The target is a putative GAF sensor protein from Armatimonadota, and the binder is a small helical protein of 94 residues.

Target sequence: MPGYNWSGVYRLEGDTLVLDEYVGAETDHTRIPVGRGVCGTAVAENKNQVVTDVRELSNYLACSAVTRSEIVVLIRDGERVLGQIDVDGHEVGAFDATDESFLERVAAVLAAHWD

Starting binder sequence: NKKKKKIKKIIKILFKLFKERIEELMKKYGVHDEEMRKRIKRKFKKLEKFIENIDDDDDDETLKKKLYRFLLEALVMYTEFKRKIRKKKKKLKQ

The two are predicted to dock like this:
């Protein structure tokens, strides 16, 4: 079975995360309200999300049946949330704090040129 | 013109960040497998060709899409690489 990982960028527009660009399987989760799922929780708590096992979450919005873990890193301009990077993993525990720190550096580069 | 130069610079910064991160992980996990190193080198060469294909005539919208497409392809490569090194570590424990 090919292990194709999903990754995407959401833009925060009002109280809704709107899917911008992505790679991976098509998803129905193109608009996610703040507070819903891993992505909506990241915005609501103003905090990155490193999810070791998505099956342990009651509020998980699955993009793919093969997703087991997820990392969501906020893209910020100061205190203002602009959007987020969302990366799915096919294994439990695919991401840790060192991935979070790396993706925060990536997010900072994106924030500098956010439109 | 300034926006085009700025976006090209951003893509080069992202390329460097991903390259340094992958090299850091290879060192941390003791990845000495020549086949793995060749595979990673080919993937970076593909990403580098993506940078070379940025056209000075691209409008701002096209440049933005190329920036995000570059980022997302690099993220897929990163995640697949991490999966492979985790798979090798789990196999050695057996």
């Amino acid at each position: 079975m090919p292990g194709y990982n999903w990754s995407g960028v959401y833009r925060l527009e009002g109280d809704t995360l709107v899917l911008d660009e992505y790679v991976g399987a098509e998803t129905d989760h193109t608009r996610i309200p703040v507070g819903r799922g891993v992505c909506g929780t990241a915005v609501a708590e103003n905090k990155n999300q490193v999810v070791t096992d998505v099956r342990e979450l009651s509020n998980y919005l699955a993009c793919s049946a093969v997703t087991r873990s997820e990392i969501v890193v906020l893209i910020r301009d100061g205190e203002r949330v602009l959007g987020q990077i969302d990366v799915d993993g096919h294994e439990v525990g695919a991401f840790d704090a060192t991935d979070e720190s790396f993706l925060e550096r990536v997010a900072a580069v994106l924030a500098a040129h956010w439109d | 013109n300034k926006k085009k130069k700025k976006i090209k610079k951003i893509i080069k910064i992202l390329f460097k960040l991903f390259k340094e991160r992958i090299e850091e992980l290879m060192k941390k996990y003791g990845v000495h497998d020549e086949e793995m190193r060749k595979r990673i080198k080919r993937k970076f060469k593909k990403l580098e060709k993506f940078i070379e294909n940025i056209d000075d005539d691209d409008d701002d919208e096209t440049l933005k899409k190329k920036l995000y497409r570059f980022l997302l392809e690099a993220l897929v490569m990163y995640t697949e690489f991490k999966r492979k090194i985790r798979k090798k570590k789990k196999k050695l424990k057996q």

Every structure and every effect on binding described here is a prediction model's guess, presumably a reasonable one, and nothing has been measured.

The first variant carries L17I, a mutation in the binder's helix 1. What it does to predicted binding, relative to the starting design, is essentially nothing. L17 rests against the target's R105; I17 keeps that contact and adds the target's F102. Nearby, the binder's F18 loses its contact with the target's V106. The likely reason for so little change is that leucine and isoleucine are both greasy and equal in size. The starting design remains the working design.

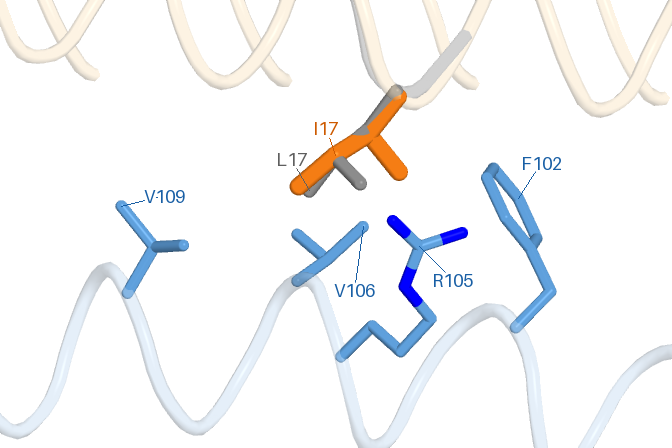
Close-up of L17I near the target's F102, R105, V106 and V109, with the old side chain in gray, the new one in orange and the target's residues in blue. Throughout, dashed lines are the polar contacts of just the one model drawn; a bond that most other predictions lack is treated as absent in the text.

The next variant combines L17V in helix 1 with T79S and E80L in helix 3. According to the prediction, it binds the target far worse than the working design. V17 touches the target's F102 but no longer R105. T79 sits against the target's N5 and F95, and S79 keeps only N5. E80 hydrogen-bonds to N5, whereas L80 has only a faint contact with N5 and G3. Each new side chain is smaller or less polar than the old one, which may cost contacts, but the three mutations can't be told apart here. None is kept.

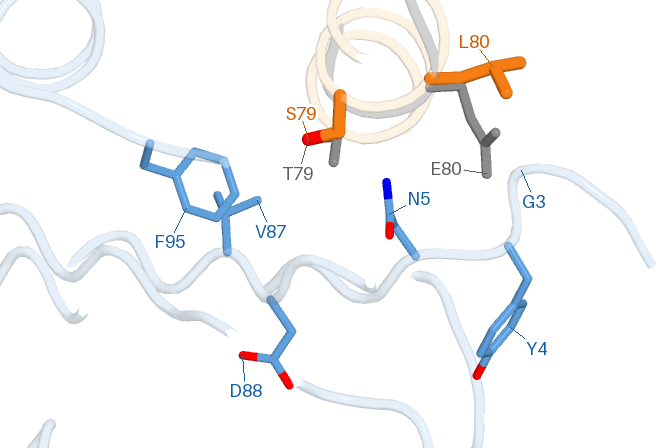
Close-up of T79S and E80L near the target's G3, Y4, N5, V87, D88 and F95.

Now take L14N + R21I + L72Y, the first two in helix 1 and the third in helix 3. With these mutations, the binder's predicted hold on the target loosens greatly. In the working design, L14 lies against the target's V106 and V109. R21 hydrogen-bonds to T98 and forms a salt bridge with the target's D99, and L72 nestles among S7, G8, E21, Y22 and V23. The model can't place the variant on the target with confidence, so there are no new contacts to read. One plausible factor is that R21I removes a positive charge facing an acidic residue, but its share is unknown. The working design is unchanged.

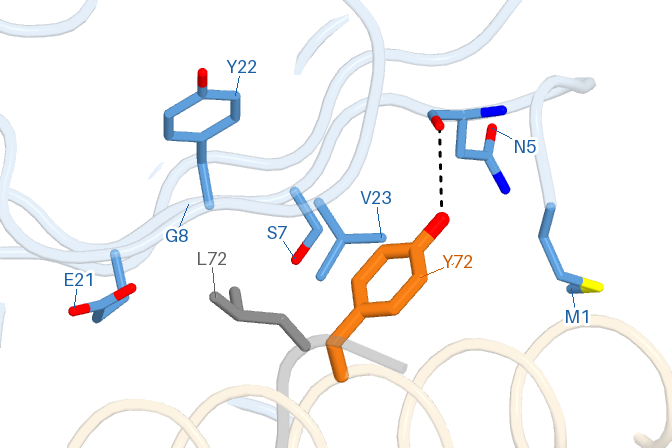
Close-up of L72Y near the target's M1, N5, S7, G8, E21, Y22 and V23.

The variant R21P + Y68F + R83V changes one residue in helix 1 and two in helix 3. What it does to predicted binding, relative to the working design, is reduce it by a large margin. P21 keeps contact with the target's F102 but loses the hydrogen bonds to T98 and the salt bridge with D99. F68 still meets the target's E21 and now reaches L110 and W114, while V83 stays against E91 as R83 did. Proline is a poor fit inside a helix, so R21P is a reasonable suspect, though the grouping proves nothing. All three mutations are dropped.

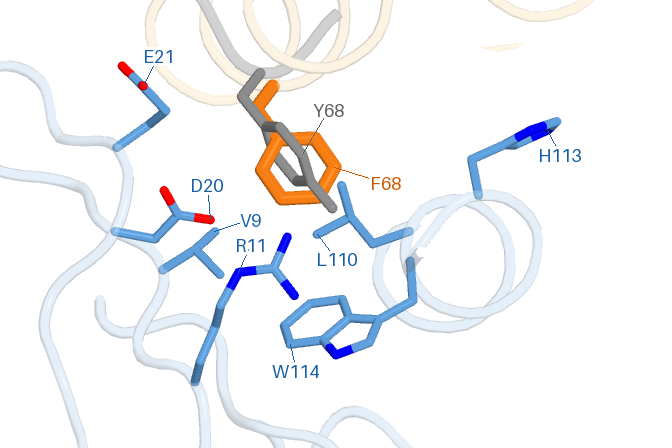
Close-up of Y68F near the target's V9, R11, D20, E21, L110, H113 and W114.

Next comes K6Q + R21M + L75H, again spanning helices 1 and 3. According to the prediction, this variant binds the target far worse than the working design. Q6 trades K6's contact with the target's H113 for a hydrogen bond to that residue's backbone. M21 touches F102 and R105 but has no bond to T98 or D99. L75 lies against the target's S7 and V87; H75 instead hydrogen-bonds to Y4 and D99 and touches F95, F102 and L103. H75 gains contacts on paper, so the contact list alone doesn't explain the size of the loss. The working design stays as it was.

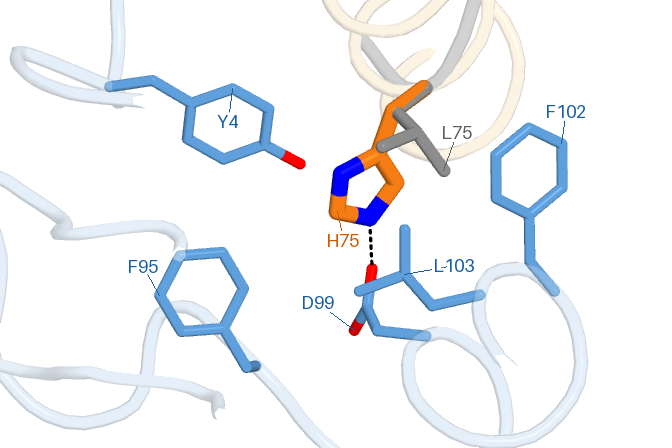
Close-up of L75H near the target's Y4, F95, D99, F102 and L103, with the old binder laid onto the new pose.

L72H, in helix 3, is tested alone. With this mutation, the predicted hold of the binder on the target is essentially unchanged. L72 touches five target residues: S7, G8, E21, Y22 and V23. H72 keeps only V23 among those packing contacts, but it adds a hydrogen bond to the backbone of S7. The polar bond probably makes up for the lost greasy contact. L72 stays in the working design.

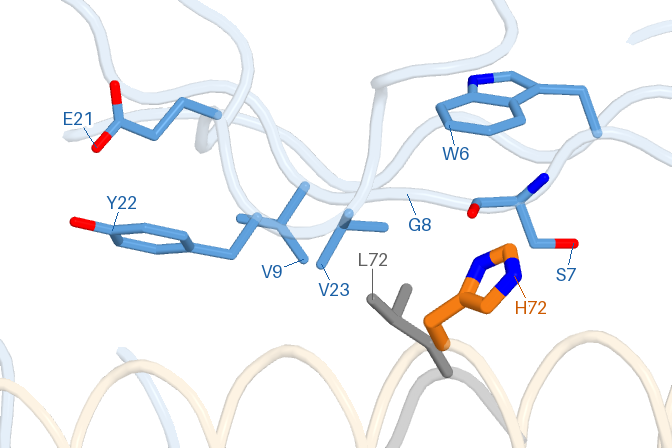
Close-up of L72H near the target's W6, S7, G8, V9, E21, Y22 and V23.

The variant I10L + L71K + K82T changes one residue in helix 1 and two in helix 3. What it does to predicted binding, relative to the working design, is reduce it severely. Beforehand, I10 touches the target's H113, L71 touches L110, and K82 forms a salt bridge with D99 and a hydrogen bond to the backbone of A94. The variant gets no reliable placement, so its contacts can't be compared. L71K puts a charge where a greasy side chain met a greasy target residue, which may hurt, but the mutations arrive together. None is carried forward.

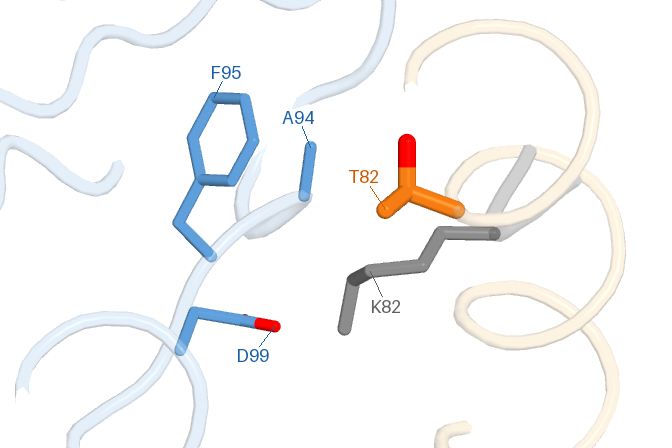
Close-up of K82T near the target's A94, F95 and D99, with the variant laid onto the earlier design's pose.

K82T then appears by itself. According to the prediction, this variant binds the target no differently from the working design. T82 leaves only a slight contact with the target's D99, losing the salt bridge and the bond to A94's backbone. The binder's R86, however, now bonds to that same backbone and forms salt bridges with the target's D96 and D99. One positive side chain seems to stand in for another. This also suggests that K82T alone doesn't account for the previous failure, leaving I10L, L71K or the combination. K82 is retained.

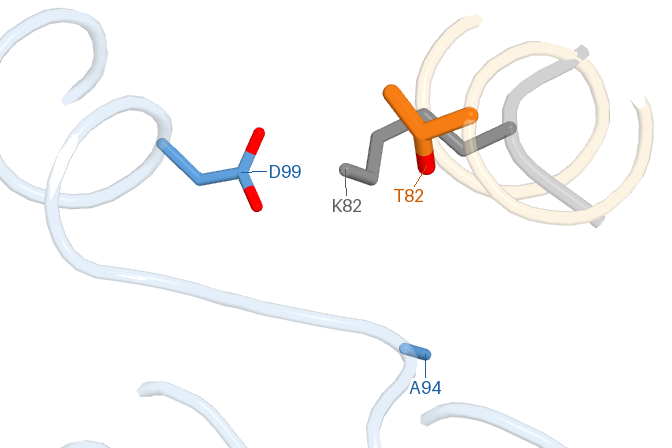
Close-up of K82T near the target's A94 and D99.

L72N returns to position 72 in helix 3. With this mutation, the binder's predicted hold on the target tightens. N72 keeps L72's packing against the target's S7, G8, Y22 and V23, and adds hydrogen bonds to S7 and to the backbone of G8 and E21. A compact polar side chain probably suits this spot because it can bond there without giving up most of the packing. H72 gained just one such bond and lost more contacts. L72N is carried forward, so the working design now has N72.

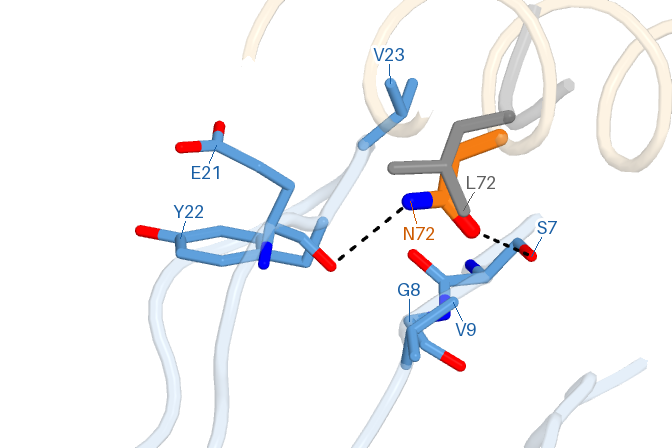
Close-up of L72N near the target's S7, G8, V9, E21, Y22 and V23.

Built on that design, the variant L17R + K65L + N72I changes helix 1 once and helix 3 twice. What it does to predicted binding, relative to the working design, is reduce it drastically. L17 had been touching the target's R105 and V106, K65 had been against E21, and N72 had its set of hydrogen bonds. The model again finds no dependable placement. Two features look unfavorable: R17 brings a positive charge toward the target's R105, and I72 has no polar group with which to replace N72's bonds. Their shares can't be separated. The working design keeps L17, K65 and N72.

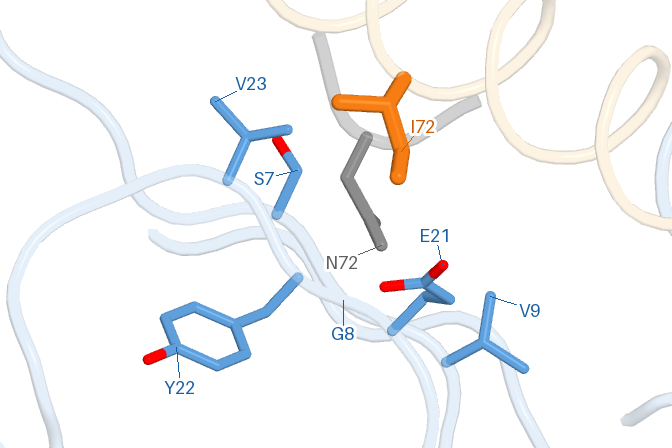
Close-up of N72I near the target's S7, G8, V9, E21, Y22 and V23.

The next variant is R21Q + K64R + Y68L, with the first mutation in helix 1 and the others in helix 3. According to the prediction, it binds the target better than the working design. Q21 gives up R21's salt bridge with the target's D99 but hydrogen-bonds to the backbone of T98 and still touches F102. R64 forms a salt bridge with D20, despite lying near the like-charged R11. L68 swaps Y68's contacts with L110 and W114 for D20, while keeping E21. Elsewhere, the binder's K28 gains a salt bridge with D96 and a hydrogen bond to T98. New charge pairing may help, but no single mutation can claim the gain. All three are carried forward together, joining L72N.

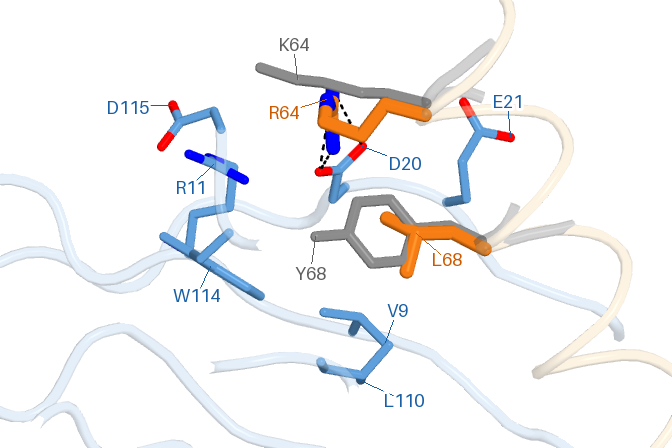
Close-up of Y68L and K64R near the target's V9, R11, D20, E21, L110, W114 and D115.

K6Y + V76R + R83K follows, with K6 in helix 1 and the other two in helix 3. With these mutations, the predicted hold of the binder on the target loosens. Y6 still touches the target's H113. V76 sits among N5, W6, S7 and V23, but R76 keeps only V23. K83 stays against E91 without R83's salt bridge, and R86 loses its bond to the backbone of G93. Replacing a small greasy side chain with a long charged one probably suits position 76 poorly, though the other changes may contribute. The working design is unchanged.

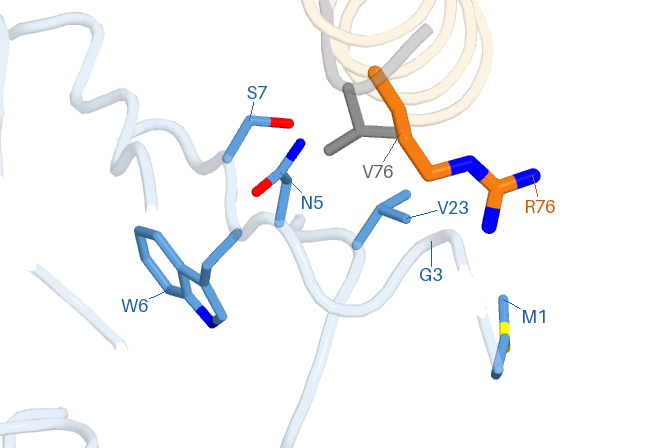
Close-up of V76R near the target's M1, G3, N5, W6, S7 and V23.

T79V is a single mutation in helix 3. What it does to predicted binding, relative to the working design, is essentially nothing. T79 and V79 touch the same two target residues, N5 and F95. The two side chains are nearly the same size, and T79 has no hydrogen bond to the target to lose, which probably explains the tie. T79 stays.

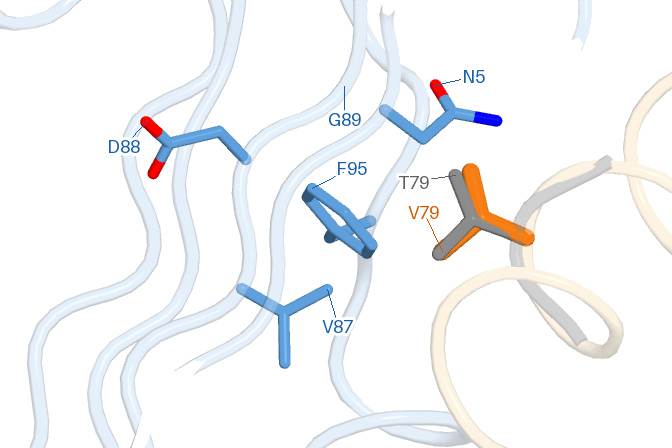
Close-up of T79V near the target's N5, V87, D88, G89 and F95.

L75H + V76F + R86Y places three mutations in helix 3. According to the prediction, this variant binds the target far worse than the working design. The whole binder shifts on the target. H75 leaves V87 for Y4, F102 and L103, with hydrogen bonds to W6 and D99. F76 loses V76's four contacts and meets P2, while its backbone bonds to Y4. Y86 has no lasting contact in place of R86's bond to the backbone of G93, and K28 loses its links to D96 and T98. The larger F76 may not fit where V76 did, but the shift can't be pinned on one mutation. None is adopted.

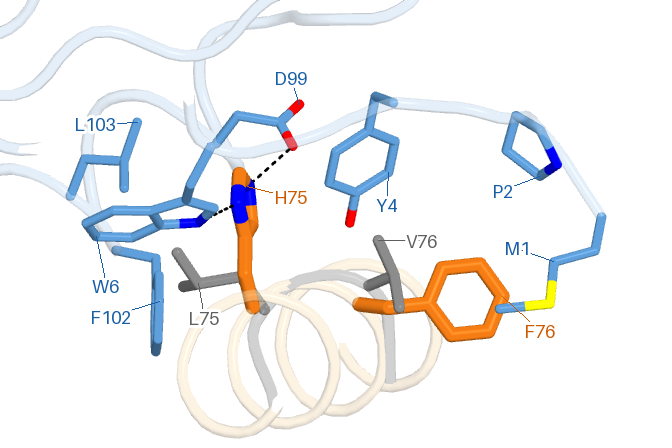
Close-up of L75H and V76F near the target's M1, P2, Y4, W6, D99, F102 and L103, with the old binder laid onto the new pose.

R64K + N72R + R86N also falls entirely in helix 3. With these mutations, the predicted hold of the binder on the target loosens greatly, and the binder again shifts. K64 pairs with the target's D115 instead of D20. R72 has only weak contacts with N5, S7, V23 and G24, and none of N72's hydrogen bonds. N86 bonds to E91 rather than to the backbone of G93, and K28 loses both of its polar links. Arginine is much larger than asparagine, so it may be too bulky at 72, but the three effects remain tangled. The working design keeps R64, N72 and R86.

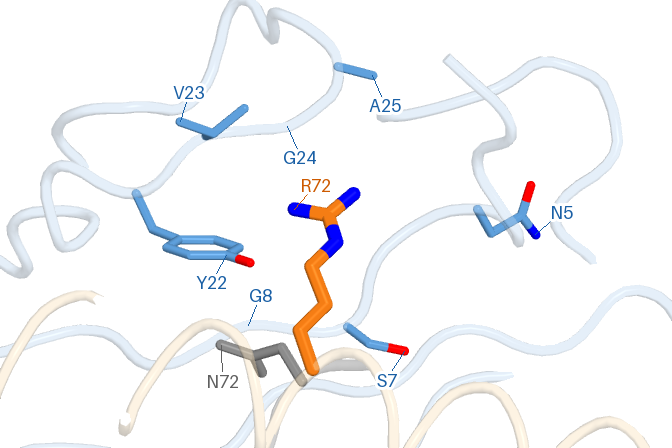
Close-up of N72R near the target's N5, S7, G8, Y22, V23, G24 and A25.

R83H, in helix 3, is tested alone. What it does to predicted binding, relative to the working design, is essentially nothing. R83 lies against the target's E91 and forms a salt bridge with it. H83 keeps the contact and replaces the salt bridge with a hydrogen bond. Holding on to a polar link with the same acidic residue probably keeps the balance. R83 remains.

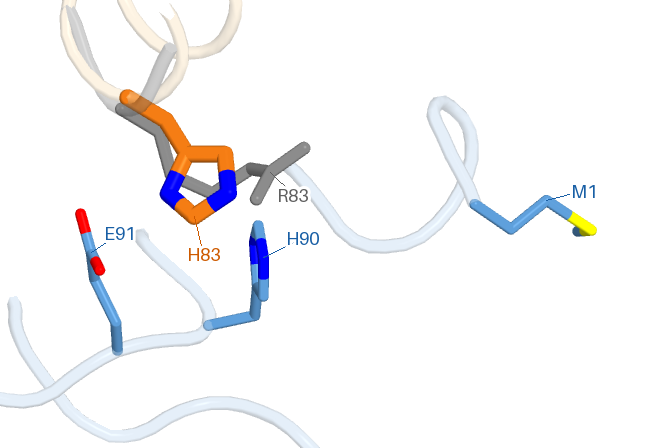
Close-up of R83H near the target's M1, H90 and E91.

F44L + K65R + T79V changes one residue in helix 2 and two in helix 3. According to the prediction, this variant binds the target no differently from the working design. Neither F44 nor L44 has a steady contact with the target. R65 stays against E21 and adds a salt bridge, while V79 repeats T79's contacts with N5 and F95. The added salt bridge brings no visible benefit, and the contacts don't say why. The working design is kept.

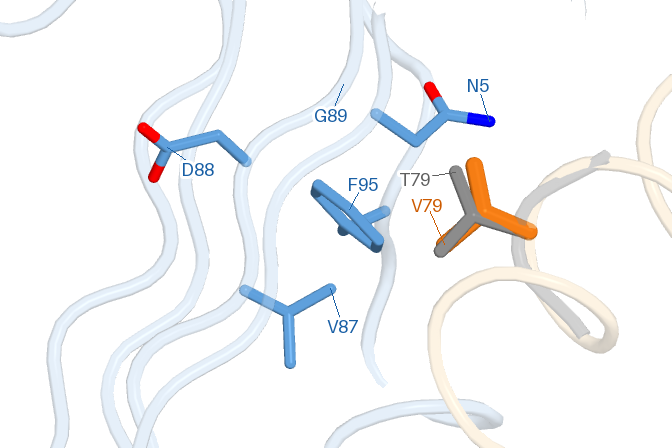
Close-up of T79V near the target's N5, V87, D88, G89 and F95.

K65R also appears alone in helix 3. With this mutation, the predicted hold of the binder on the target is essentially unchanged. R65 touches the target's E21, as K65 does, this time without a salt bridge. Elsewhere, the binder's E20 pairs with the target's R105, and R69 touches V23. Lysine and arginine are both long and positively charged, so a near tie is unsurprising. K65 stays.

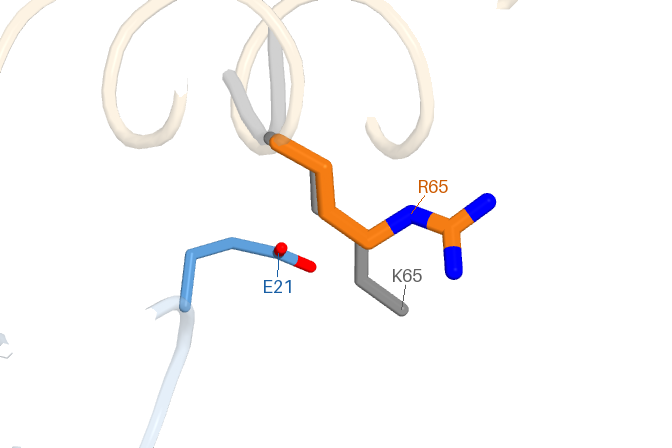
Close-up of K65R near the target's E21.

The best design by prediction is therefore the one carrying L72N + R21Q + K64R + Y68L, and it is predicted to bind better than the starting design.

Best design sequence: NKKKKKIKKIIKILFKLFKEQIEELMKKYGVHDEEMRKRIKRKFKKLEKFIENIDDDDDDETLRKKLLRFLNEALVMYTEFKRKIRKKKKKLKQ

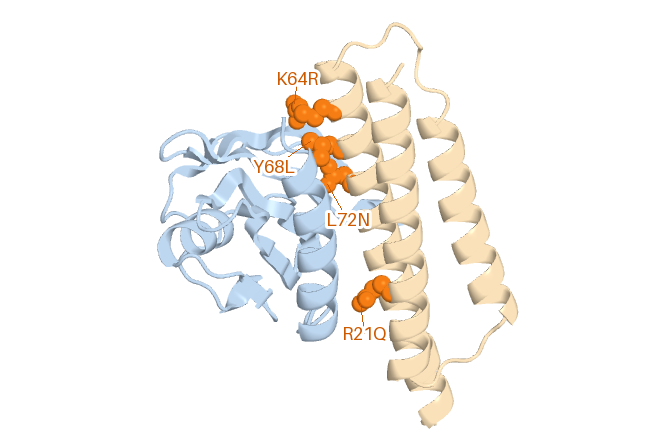
The whole complex of the best design, with the target in pale blue, the binder in pale orange and the side chains that differ from the start as orange spheres.

What this target wants, as far as the predictions show, is a binder that meets it with helices 1 and 3. Position 72 teaches the clearest lesson. The predictions favor a compact polar side chain there: asparagine bonds to S7 and to the backbone of G8 and E21, and beats leucine. Histidine only matches leucine, while tyrosine, isoleucine and arginine each appear in groups that fail badly.

Around it, helix 3 seems to need greasy side chains at 71, 75 and 76, facing L110 and V106, V87, and the N5 to V23 patch respectively. Lysine at 71, histidine at 75, and arginine or phenylalanine at 76 appear only in losing groups, so avoiding them is prudent rather than proven. Position 79 accepts threonine or valine equally.

The target's acidic residues favor positive or polar partners. Lysine and arginine are interchangeable at 65, facing E21, and arginine and histidine at 83, facing E91. Position 82 tolerates the loss of its lysine, perhaps because R86 can cover for it. Arginine at 64, glutamine at 21 and leucine at 68 come as a successful set, so their separate values are unknown.

On helix 1, the predictions favor a greasy side chain at 17, where leucine and isoleucine tie, and the contacts suggest the same for 10, 13, 14 and 18, which lie along H113, V109, V106 and F102. Avoid a positive charge near R105, and be wary of proline within the helix, though both cautions rest on grouped mutations and general chemistry.